# Edits to a minibinder against a bacterial acetyltransferase

The target is a bacterial acetyltransferase.

Target sequence: MYNYVKYFFLQIYGFLLFKKRVGVFGLFKVGNIKNVKIGDNCAINPGVYISARNDVQIGDNVILSINCMLLDSSLDVSLYVQSCPKVPYLNSSTLIKDNVWIGAGAIILPGVTIEKFSIVAAGSVVTKNVPAYTVVAGNPAKIIKKLKEKN

Starting binder sequence: MRRRRREFSEERLLEIAQQLIQAADNGDTREIRRDMSQLRRMLKEYEDDIDDEIIEFIRAVLSL

In silico complex, binder last:
């Protein structure tokens, strides 16, 4: 059995993409890797999608759970009719700060900043910035809990 | 250019790594052996075009 083969090549896979060691636990997709910055001690689980058409920044100790999506580009709905037949795009940096946990299947919309020590519940669609030490859930995600700061 | 050759070599290496990960997931030992042979050939031909840190890491894997 070559279980250690998978483990080592996942490390190579992450290193080739990020030019640093990242905890990669399965294949994931990234649009333009040059537009991604990622900190230390992060974990990327299988099926993660990072659009990276513009700018995606990920801090230290971030966990990206299975099938979550980090988006930094979408349709600009406010201009859709006026721009037709040209498709208007909203490009806005997405920032995931230190010690954030993004739950399985969560979707982070363009321009969202998730501040340190916050948790996005599985399956949530985050449309607005998330303050530090905060748990959000739902579609659209809403604050459901404040976390105590560490002493 | 050196930068362009490095990018080309690293793209090929990434493809081989993806193939190995998929083969390991499938338990396909014949594909693993084939992909490892491809990796050894790539190192023999393109080692100077690949980042030294990446080469060191791959050689550790191949010694296992």
């Amino acid at each position: 059995m070559y279980n250690y083969v998978k483990y080592f090549f996942l490390q190579i896979y992450g290193f080739l993409l990020f030019k640093k060691r990242v905890g990669v636990f399965g294949l994931f997709k990234v649009g333009n890797i040059k537009n991604v910055k990622i900190g230390d001690n992060c974990a990327i689980n299988p099926g993660v999608y990072i659009s990276a058409r513009n700018d995606v920044q990920i801090g230290d100790n971030v966990i990206l759970s299975i099938n979550c999506m980090l988006l930094d580009s979408s349709l600009d709905v406010s201009l859709y009719v006026q721009s037709c037949p040209k498709v208007p795009y909203l490009n806005s940096s997405t920032l995931i700060k230190d010690n954030v946990w993004i739950g399985a299947g969560a979707i982070i919309l363009p321009g969202v900043t998730i501040e340190k020590f916050s948790i996005v519940a599985a399956g949530s669609v985050v449309t607005k910035n998330v303050p530090a030490y905060t748990v959000v859930a739902g579609n659209p995600a809403k604050i459901i809990k404040k976390l105590k700061e560490k002493n | 250019m050196r930068r362009r050759r490095r990018e080309f070599s690293e793209e090929r290496l990434l493809e081989i790594a993806q193939q190995l990960i998929q083969a390991a997931d499938n338990g396909d030992t014949r594909e693993i052996r084939r992909d490892m042979s491809q990796l050894r050939r790539m190192l023999k031909e393109y080692e100077d075009d690949i980042d030294d840190e990446i080469i060191e890491f791959i050689r550790a894997v191949l010694s296992l």

All structures and binding outcomes described here are computed, not measured.

## 1. Mutant E10A/L39M

The starting binder serves as the first reference. Its Glu10, in helix 1, forms a salt bridge with target Lys19, and its Leu39, in helix 2, lies against target Phe9. The mutant is predicted to bind worse and is discarded. It has no reliably modelled pose. Alanine cannot pair with a lysine, which may explain the decline, although this mutant alone cannot separate the edits.

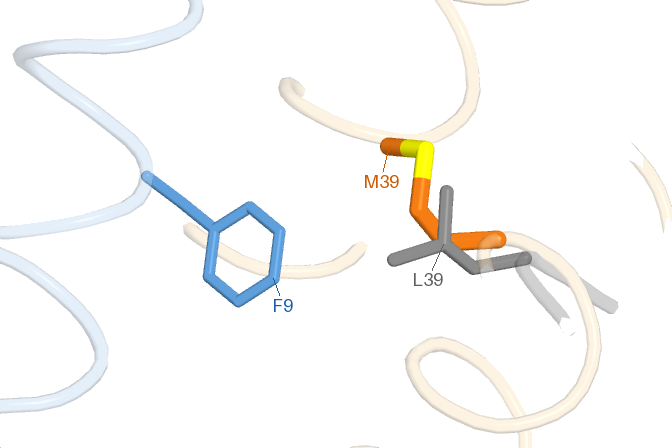
The L39M edit beside target Phe9, with the old side chain in gray, the new one in orange and the target in blue. Only one of the repeated predictions is pictured each time, with dashes for its possible hydrogen bonds; the text counts only contacts that most of the models share.

## 2. Mutant L20Y/I21Y

In binder helix 1, Leu20 touches target Phe9, while Ile21 nestles among target Phe9, Leu10, Tyr13 and Leu27. The double substitution underperforms in silico and is dropped. Its placement on the target is uncertain, but adjacent tyrosines may be too bulky and polar for a patch that accommodates aliphatic side chains.

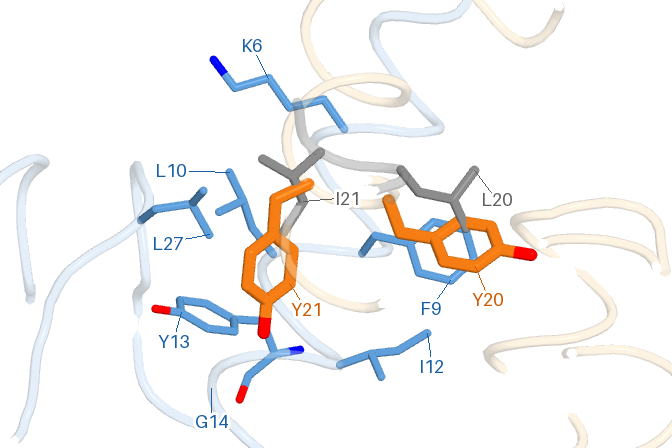
L20Y and I21Y laid onto the earlier design's pose, near target residues including Phe9, Leu10, Tyr13 and Leu27.

## 3. Mutant L14E/F57K

Binder Leu14, in helix 1, contacts target Tyr13, Leu16 and Leu17. Binder Phe57, in helix 3, meets target Gln11, Ile12 and Arg21. These edits are predicted to impair binding severely, and the reference stands. No dependable pose emerges. Both put a charge against largely nonpolar surface, where shedding water is costly, and Lys57 could also be repelled by target Arg21.

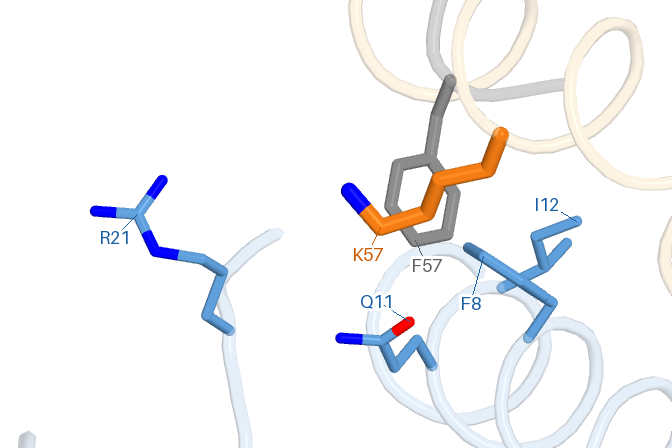
F57K with target Phe8, Gln11, Ile12 and Arg21.

## 4. Mutant Q18G/I21L

Binder Gln18 rests on target Tyr13, one helical turn from binder Ile21 and its hydrophobic cluster around target Phe9 and Leu10. The pair is computed to be unfavorable and is not kept. The complex is too uncertain for contacts to be assigned. Glycine removes a side chain and tends to destabilize helices, while leucine branches differently from isoleucine, so either edit could loosen the fit.

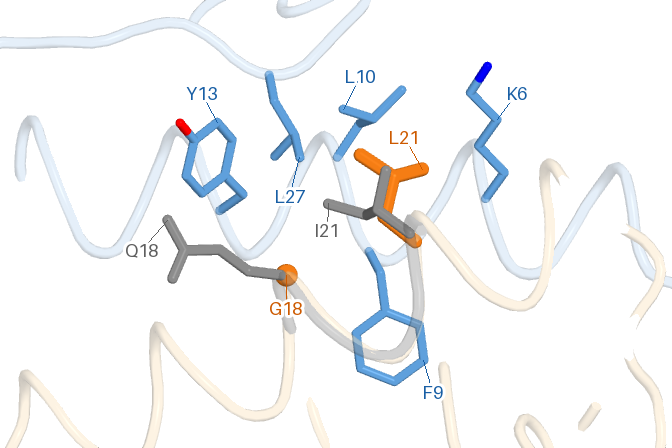
Q18G and I21L laid onto the earlier design's pose, with target Lys6, Phe9, Leu10, Tyr13 and Leu27.

## 5. Mutant T29I/F57Q

Thr29, in binder helix 2, touches target Tyr2, and binder Phe57 lies against target Gln11, Ile12 and Arg21. The combination is predicted to be neutral, so the reference is unchanged. Ile29 stays on Tyr2, while Gln57 shifts to target Phe8, which binder Leu64 releases. Binder Ala17 and Met36 pick up target Phe9 and Val5, respectively. Gains and losses may cancel, and an aromatic ring at position 57 appears dispensable.

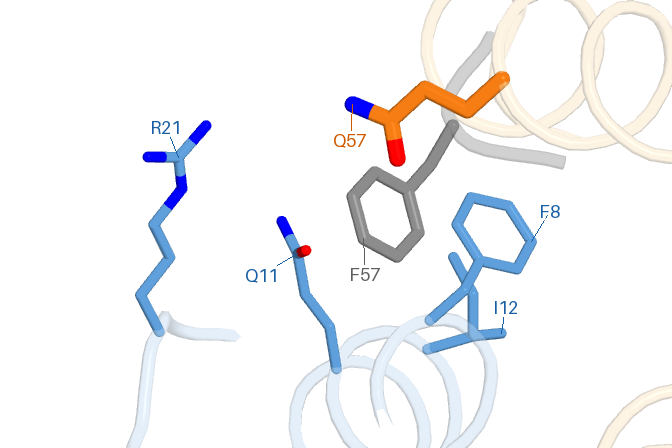
F57Q with target Phe8, Gln11, Ile12 and Arg21.

## 6. Mutant L39M

This edit alone replaces binder Leu39, a neighbor of target Phe9. Predicted binding is essentially unchanged, and the edit is not adopted. Met39 preserves the Phe9 contact, as suits a similarly hydrophobic residue. Elsewhere, binder Glu53 gains a salt bridge to target Arg21, while binder Asp25 and Met36 lose packing against target Lys6 and Phe9, respectively. This result points to E10A as the likelier liability in mutant 1.

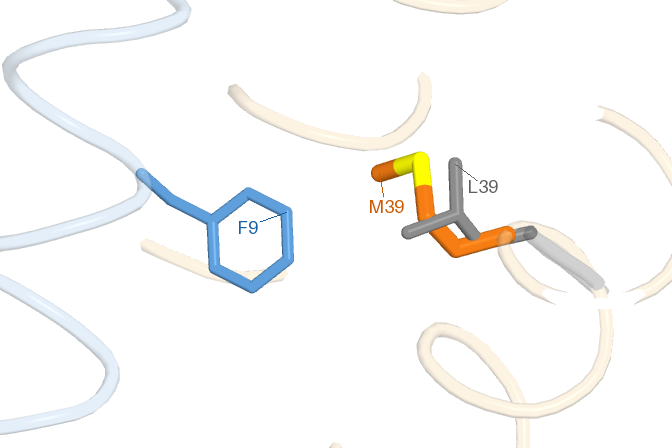
L39M next to target Phe9.

## 7. Mutant L14F/I32V

Binder Leu14 sits among target Tyr13, Leu16 and Leu17, and Ile32, in binder helix 2, leans on target Tyr2. The mutant underperforms by a wide margin in silico and is set aside. It cannot be placed on the target with confidence. Both edits conserve hydrophobicity, so shape is the probable issue: a rigid ring may crowd position 14, or the shorter valine may fall short of Tyr2.

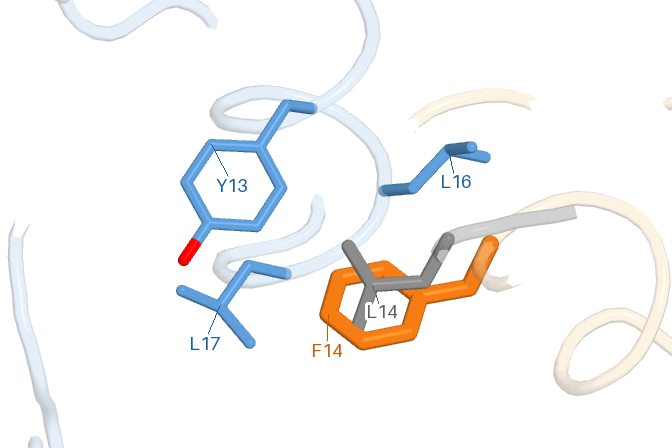
L14F with target Tyr13, Leu16 and Leu17.

## 8. Mutant A17M/V61A

Ala17, in binder helix 1, only grazes target Phe9, whereas Val61, in helix 3, contacts target Phe8 and Ile12. Together the edits are predicted to improve binding, and the mutant becomes the reference.

Met17 reaches both Phe9 and Ile12, and Ala61 lies against Phe8 and Phe9. Binder Ala60 gains target Phe8 and binder Glu53 pairs with target Arg21, while binder Asp25 and Leu39 lose packing against target Lys6 and Phe9, respectively. Methionine plausibly fills an underused space as alanine lets helix 3 settle closer, but neither edit is tested alone.

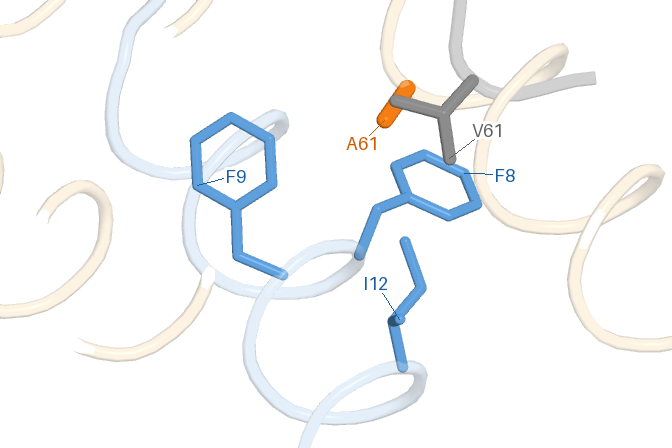
V61A with target Phe8, Phe9 and Ile12.

## 9. Mutant Q18L/T29A

In the new reference, binder Gln18 touches target Tyr13 and Leu27, and binder Thr29 has no persistent partner. These edits are predicted to be deleterious and are rejected. Leu18 retains Tyr13 but loses Leu27, and Ala29 just brushes target Tyr2. Glutamine's longer reach and polar tip may suit this site better than leucine, though T29A could contribute.

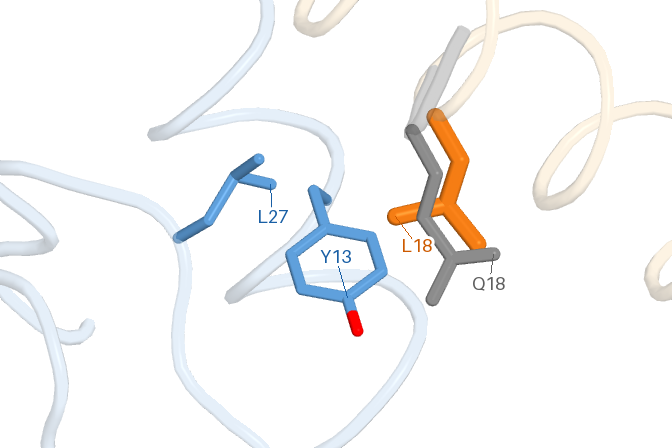
Q18L with target Tyr13 and Leu27.

## 10. Mutant L14R/L20N

Both edits replace leucines of binder helix 1: Leu14, against target Tyr13, Leu16 and Leu17, and Leu20, against target Phe9. The mutant is predicted to bind far worse and is discarded. No trustworthy pose is obtained. Charged and polar groups probably make poor partners for these hydrophobic residues. Glutamate, phenylalanine and arginine at position 14 all accompany steep declines, suggesting a need for both leucine's shape and its nonpolar character, although each comes with a second edit.

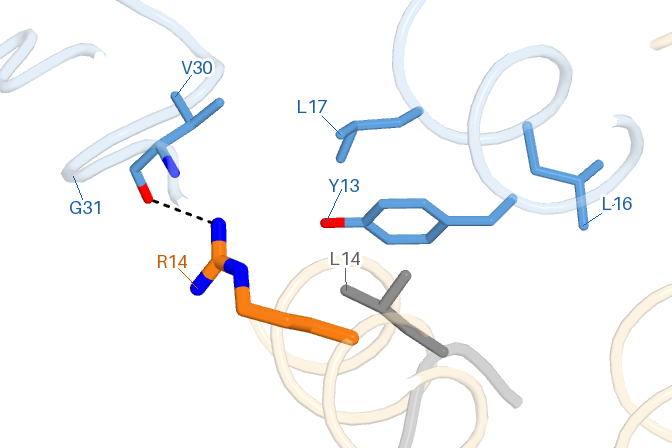
L14R with target Tyr13, Leu16, Leu17, Val30 and Gly31.

## 11. Mutant D25E

Asp25, in binder helix 1, forms a salt bridge with target Lys6. Lengthening it by a methylene is computed to be unfavorable, so aspartate is retained. Glu25 still lies against Lys6, but the salt bridge is gone. The longer side chain seems to position its carboxylate less well, showing that conserving a charge need not conserve an ion pair.

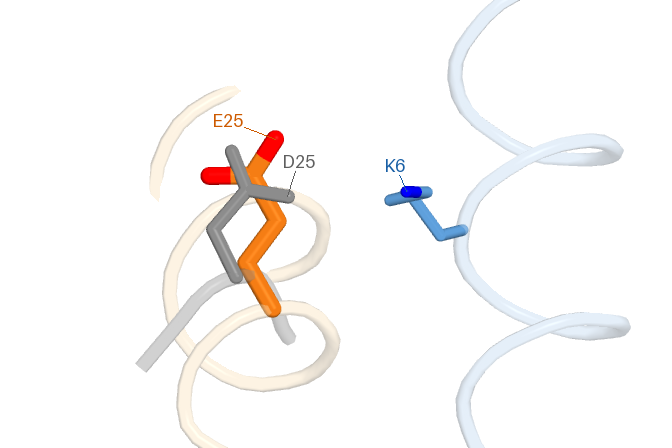
D25E beside target Lys6.

## 12. Mutant F57M

Binder Phe57 contacts target Gln11, Ile12 and Arg21. The methionine mutant outperforms the reference in silico and replaces it. Met57 keeps those partners and adds target Phe15, although binder Ala60 loses target Phe8. A flexible, uncharged, hydrophobic chain probably follows this surface better than a rigid ring. That reading also fits the glutamine and lysine mutants, which are flexible but polar or charged and show no predicted gain.

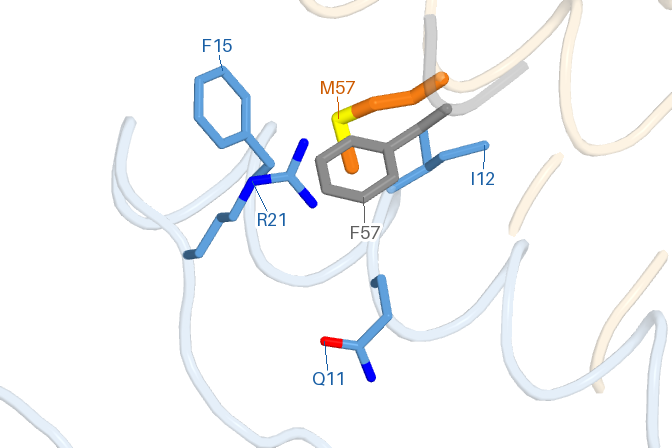
F57M with target Gln11, Ile12, Phe15 and Arg21.

## 13. Mutant E45D

Glu45, in binder helix 2, makes no sustained contact with the target. Shortening it is predicted to be neutral, and the edit is not carried forward. Asp45 likewise has no partner, so a change that preserves charge away from the interface presumably has little to disturb.

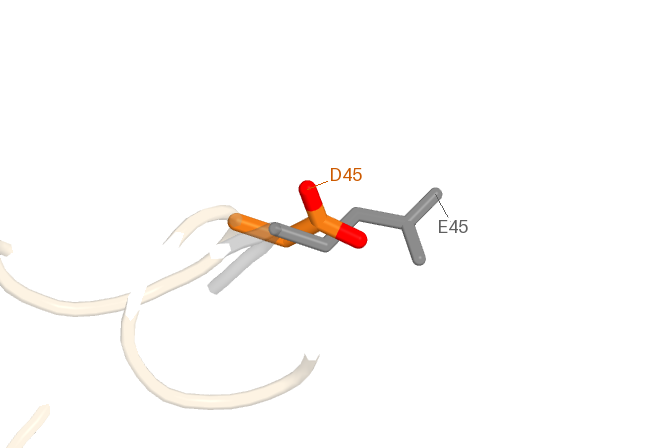
E45D, with no target residue near enough to be drawn.

## 14. Mutant I54L/L64F

Ile54, in binder helix 3, touches target Phe15 and Leu16, and the binder's C-terminal Leu64 now touches target Tyr4 and Phe8. The pair is predicted to be beneficial and defines the next reference. Leu54 contacts Phe15 but not Leu16 in this model, Phe64 lies against target Val5 and Phe8, and binder Ala60 regains Phe8. Leucine's greater helix propensity or altered packing at the terminus could be responsible, but the contacts do not settle which.

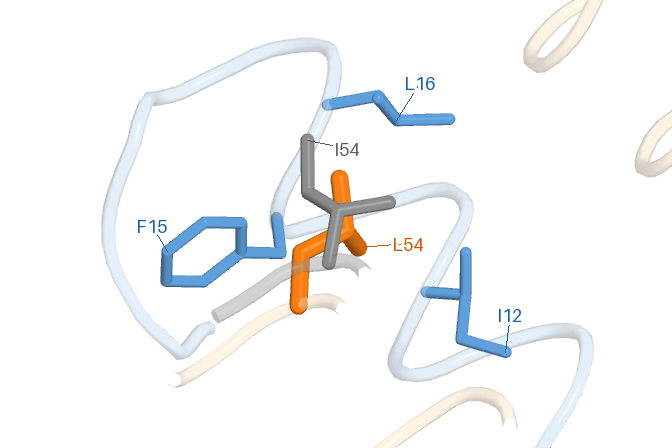
I54L with target Ile12, Phe15 and Leu16.

## 15. Mutant I55L/F64Q

Ile55, in binder helix 3, has no lasting target contact, while binder Phe64 rests on target Val5 and Phe8. This mutant is predicted to bind better, and both edits are carried forward. Leu55 remains off the interface. Gln64 keeps Val5 and Phe8 and adds target Tyr4, while binder Ile58 loses target Ile12. Glutamine may suit a partly exposed terminus, and Leu55 may stabilize the helix, but their contributions cannot be separated.

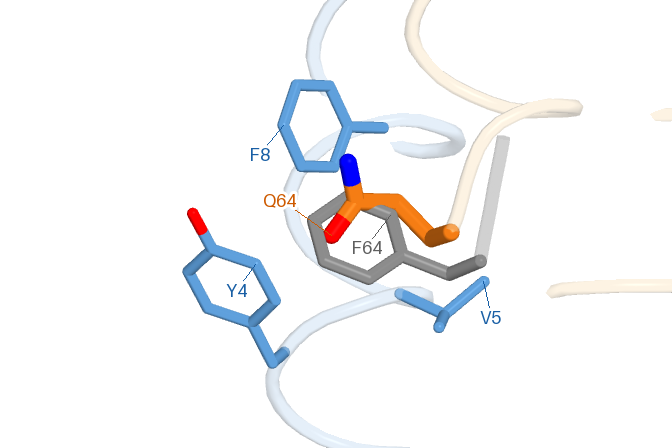
F64Q with target Tyr4, Val5 and Phe8.

## 16. Mutant N26R

Asn26, in binder helix 1, does not consistently touch the target. Arginine here leaves predicted binding about the same and is not adopted. Despite its length and charge, Arg26 finds no stable partner, probably because the position faces solvent.

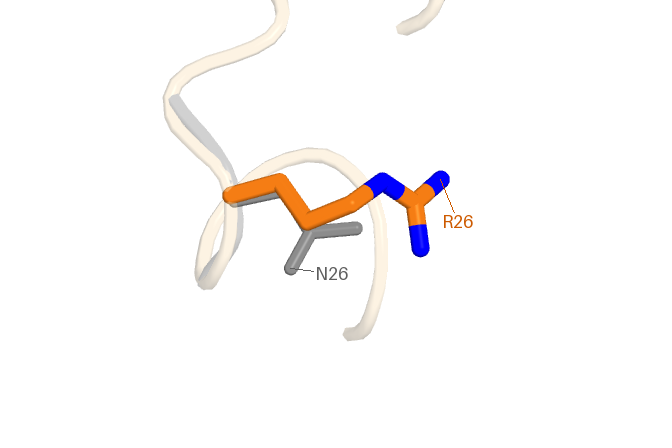
N26R, with no target residue within drawing range.

## 17. Mutant M17V/T29A

Binder Met17 contacts target Phe9 and Ile12, and binder Thr29 touches target Tyr2 in this reference. The mutant performs on a par with the reference in silico and is not kept.

Val17 holds both partners and adds target Tyr13, while Ala29 stays on Tyr2. Binder Met36, Leu39 and Ile58 gain target Val5, Phe9 and Ile12, respectively, but binder Leu14 and Ala60 lose target Leu17 and Phe8. The interface seems able to repack around a smaller hydrophobic residue at position 17. The apparent tolerance of T29A also makes Q18L the likelier cause of the decline in mutant 9.

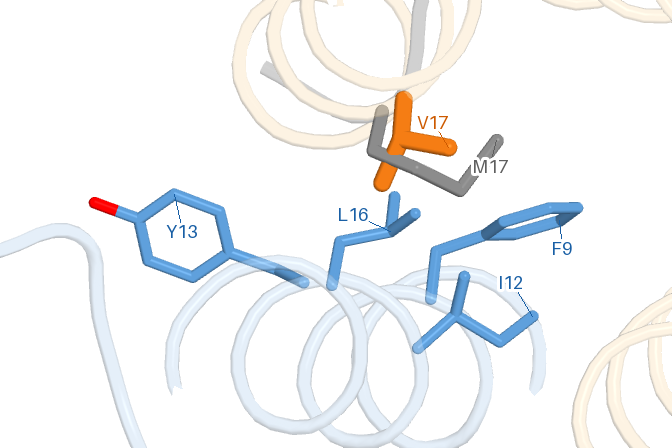
M17V with target Phe9, Ile12, Tyr13 and Leu16.

## 18. Mutant R12E/D25E

In binder helix 1, Arg12 has no regular target partner, and Asp25 forms its salt bridge with target Lys6. The edits are computed to be neutral together, and the reference stands. Glu12 stays clear of the target, and Glu25 again touches Lys6 without pairing with it. Unlike in mutant 11, no net penalty appears, which the contacts do not explain. R12E or the edits adopted in between may offset the loss.

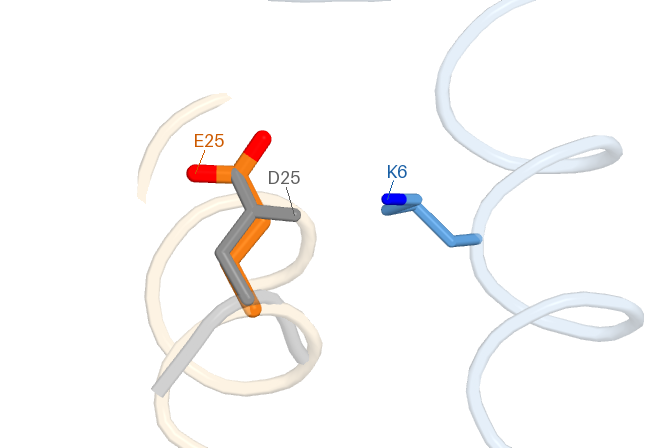
D25E next to target Lys6.

## Final design and target preferences

The best design is mutant 15, which carries A17M/I54L/I55L/F57M/V61A/L64Q relative to the start. It is predicted to bind far better than the starting binder, and its interface is modelled with confidence.

Final binder sequence: MRRRRREFSEERLLEIMQQLIQAADNGDTREIRRDMSQLRRMLKEYEDDIDDELLEMIRAALSQ

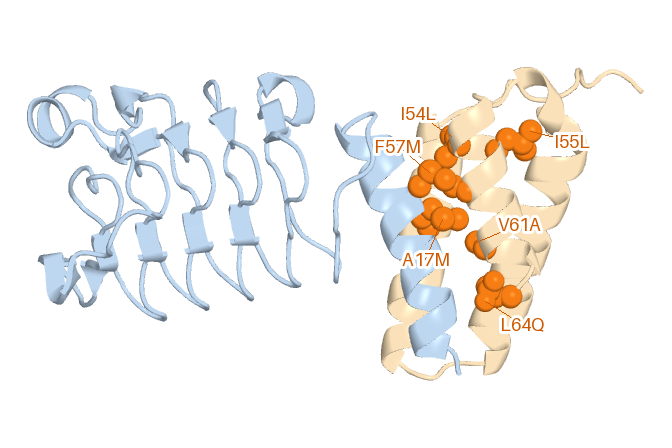
The final complex, with the target in pale blue, the binder in pale orange and side chains that differ from the start as orange spheres.

The predictions favor aliphatic side chains against the hydrophobic face of the target's N-terminal helical region. In binder helix 1, these are Leu14 against target Tyr13, Leu16 and Leu17, Leu20 against Phe9, Ile21 against Phe9, Leu10, Tyr13 and Leu27, and methionine or valine at position 17 against Phe9 and Ile12. In helix 2, Ile32 covers target Tyr2, while positions 29 and 39 appear tolerant. Helix 3 fares best with Leu54 on target Phe15 and Leu16, flexible Met57 across Gln11, Ile12, Phe15 and Arg21, and small Ala61 against Phe8 and Phe9.

At the margins, the models favor glutamine at binder positions 18 and 64, beside target Tyr13 and Phe8, respectively. Binder Glu10, Asp25 and Glu53 form salt bridges with target Lys19, Lys6 and Arg21, in that order, and aspartate is the safer choice at position 25. The edits tried at positions 12, 26 and 45 offer no predicted gain.

The predictions argue against charged or polar residues at binder positions 14 and 20, lysine at 57, aromatic rings at 14, 20 or 21, glycine or leucine at 18, and removal of the Glu10 charge. Because these cautions come from paired edits, they are less certain for individual positions than the computed preference for Met57.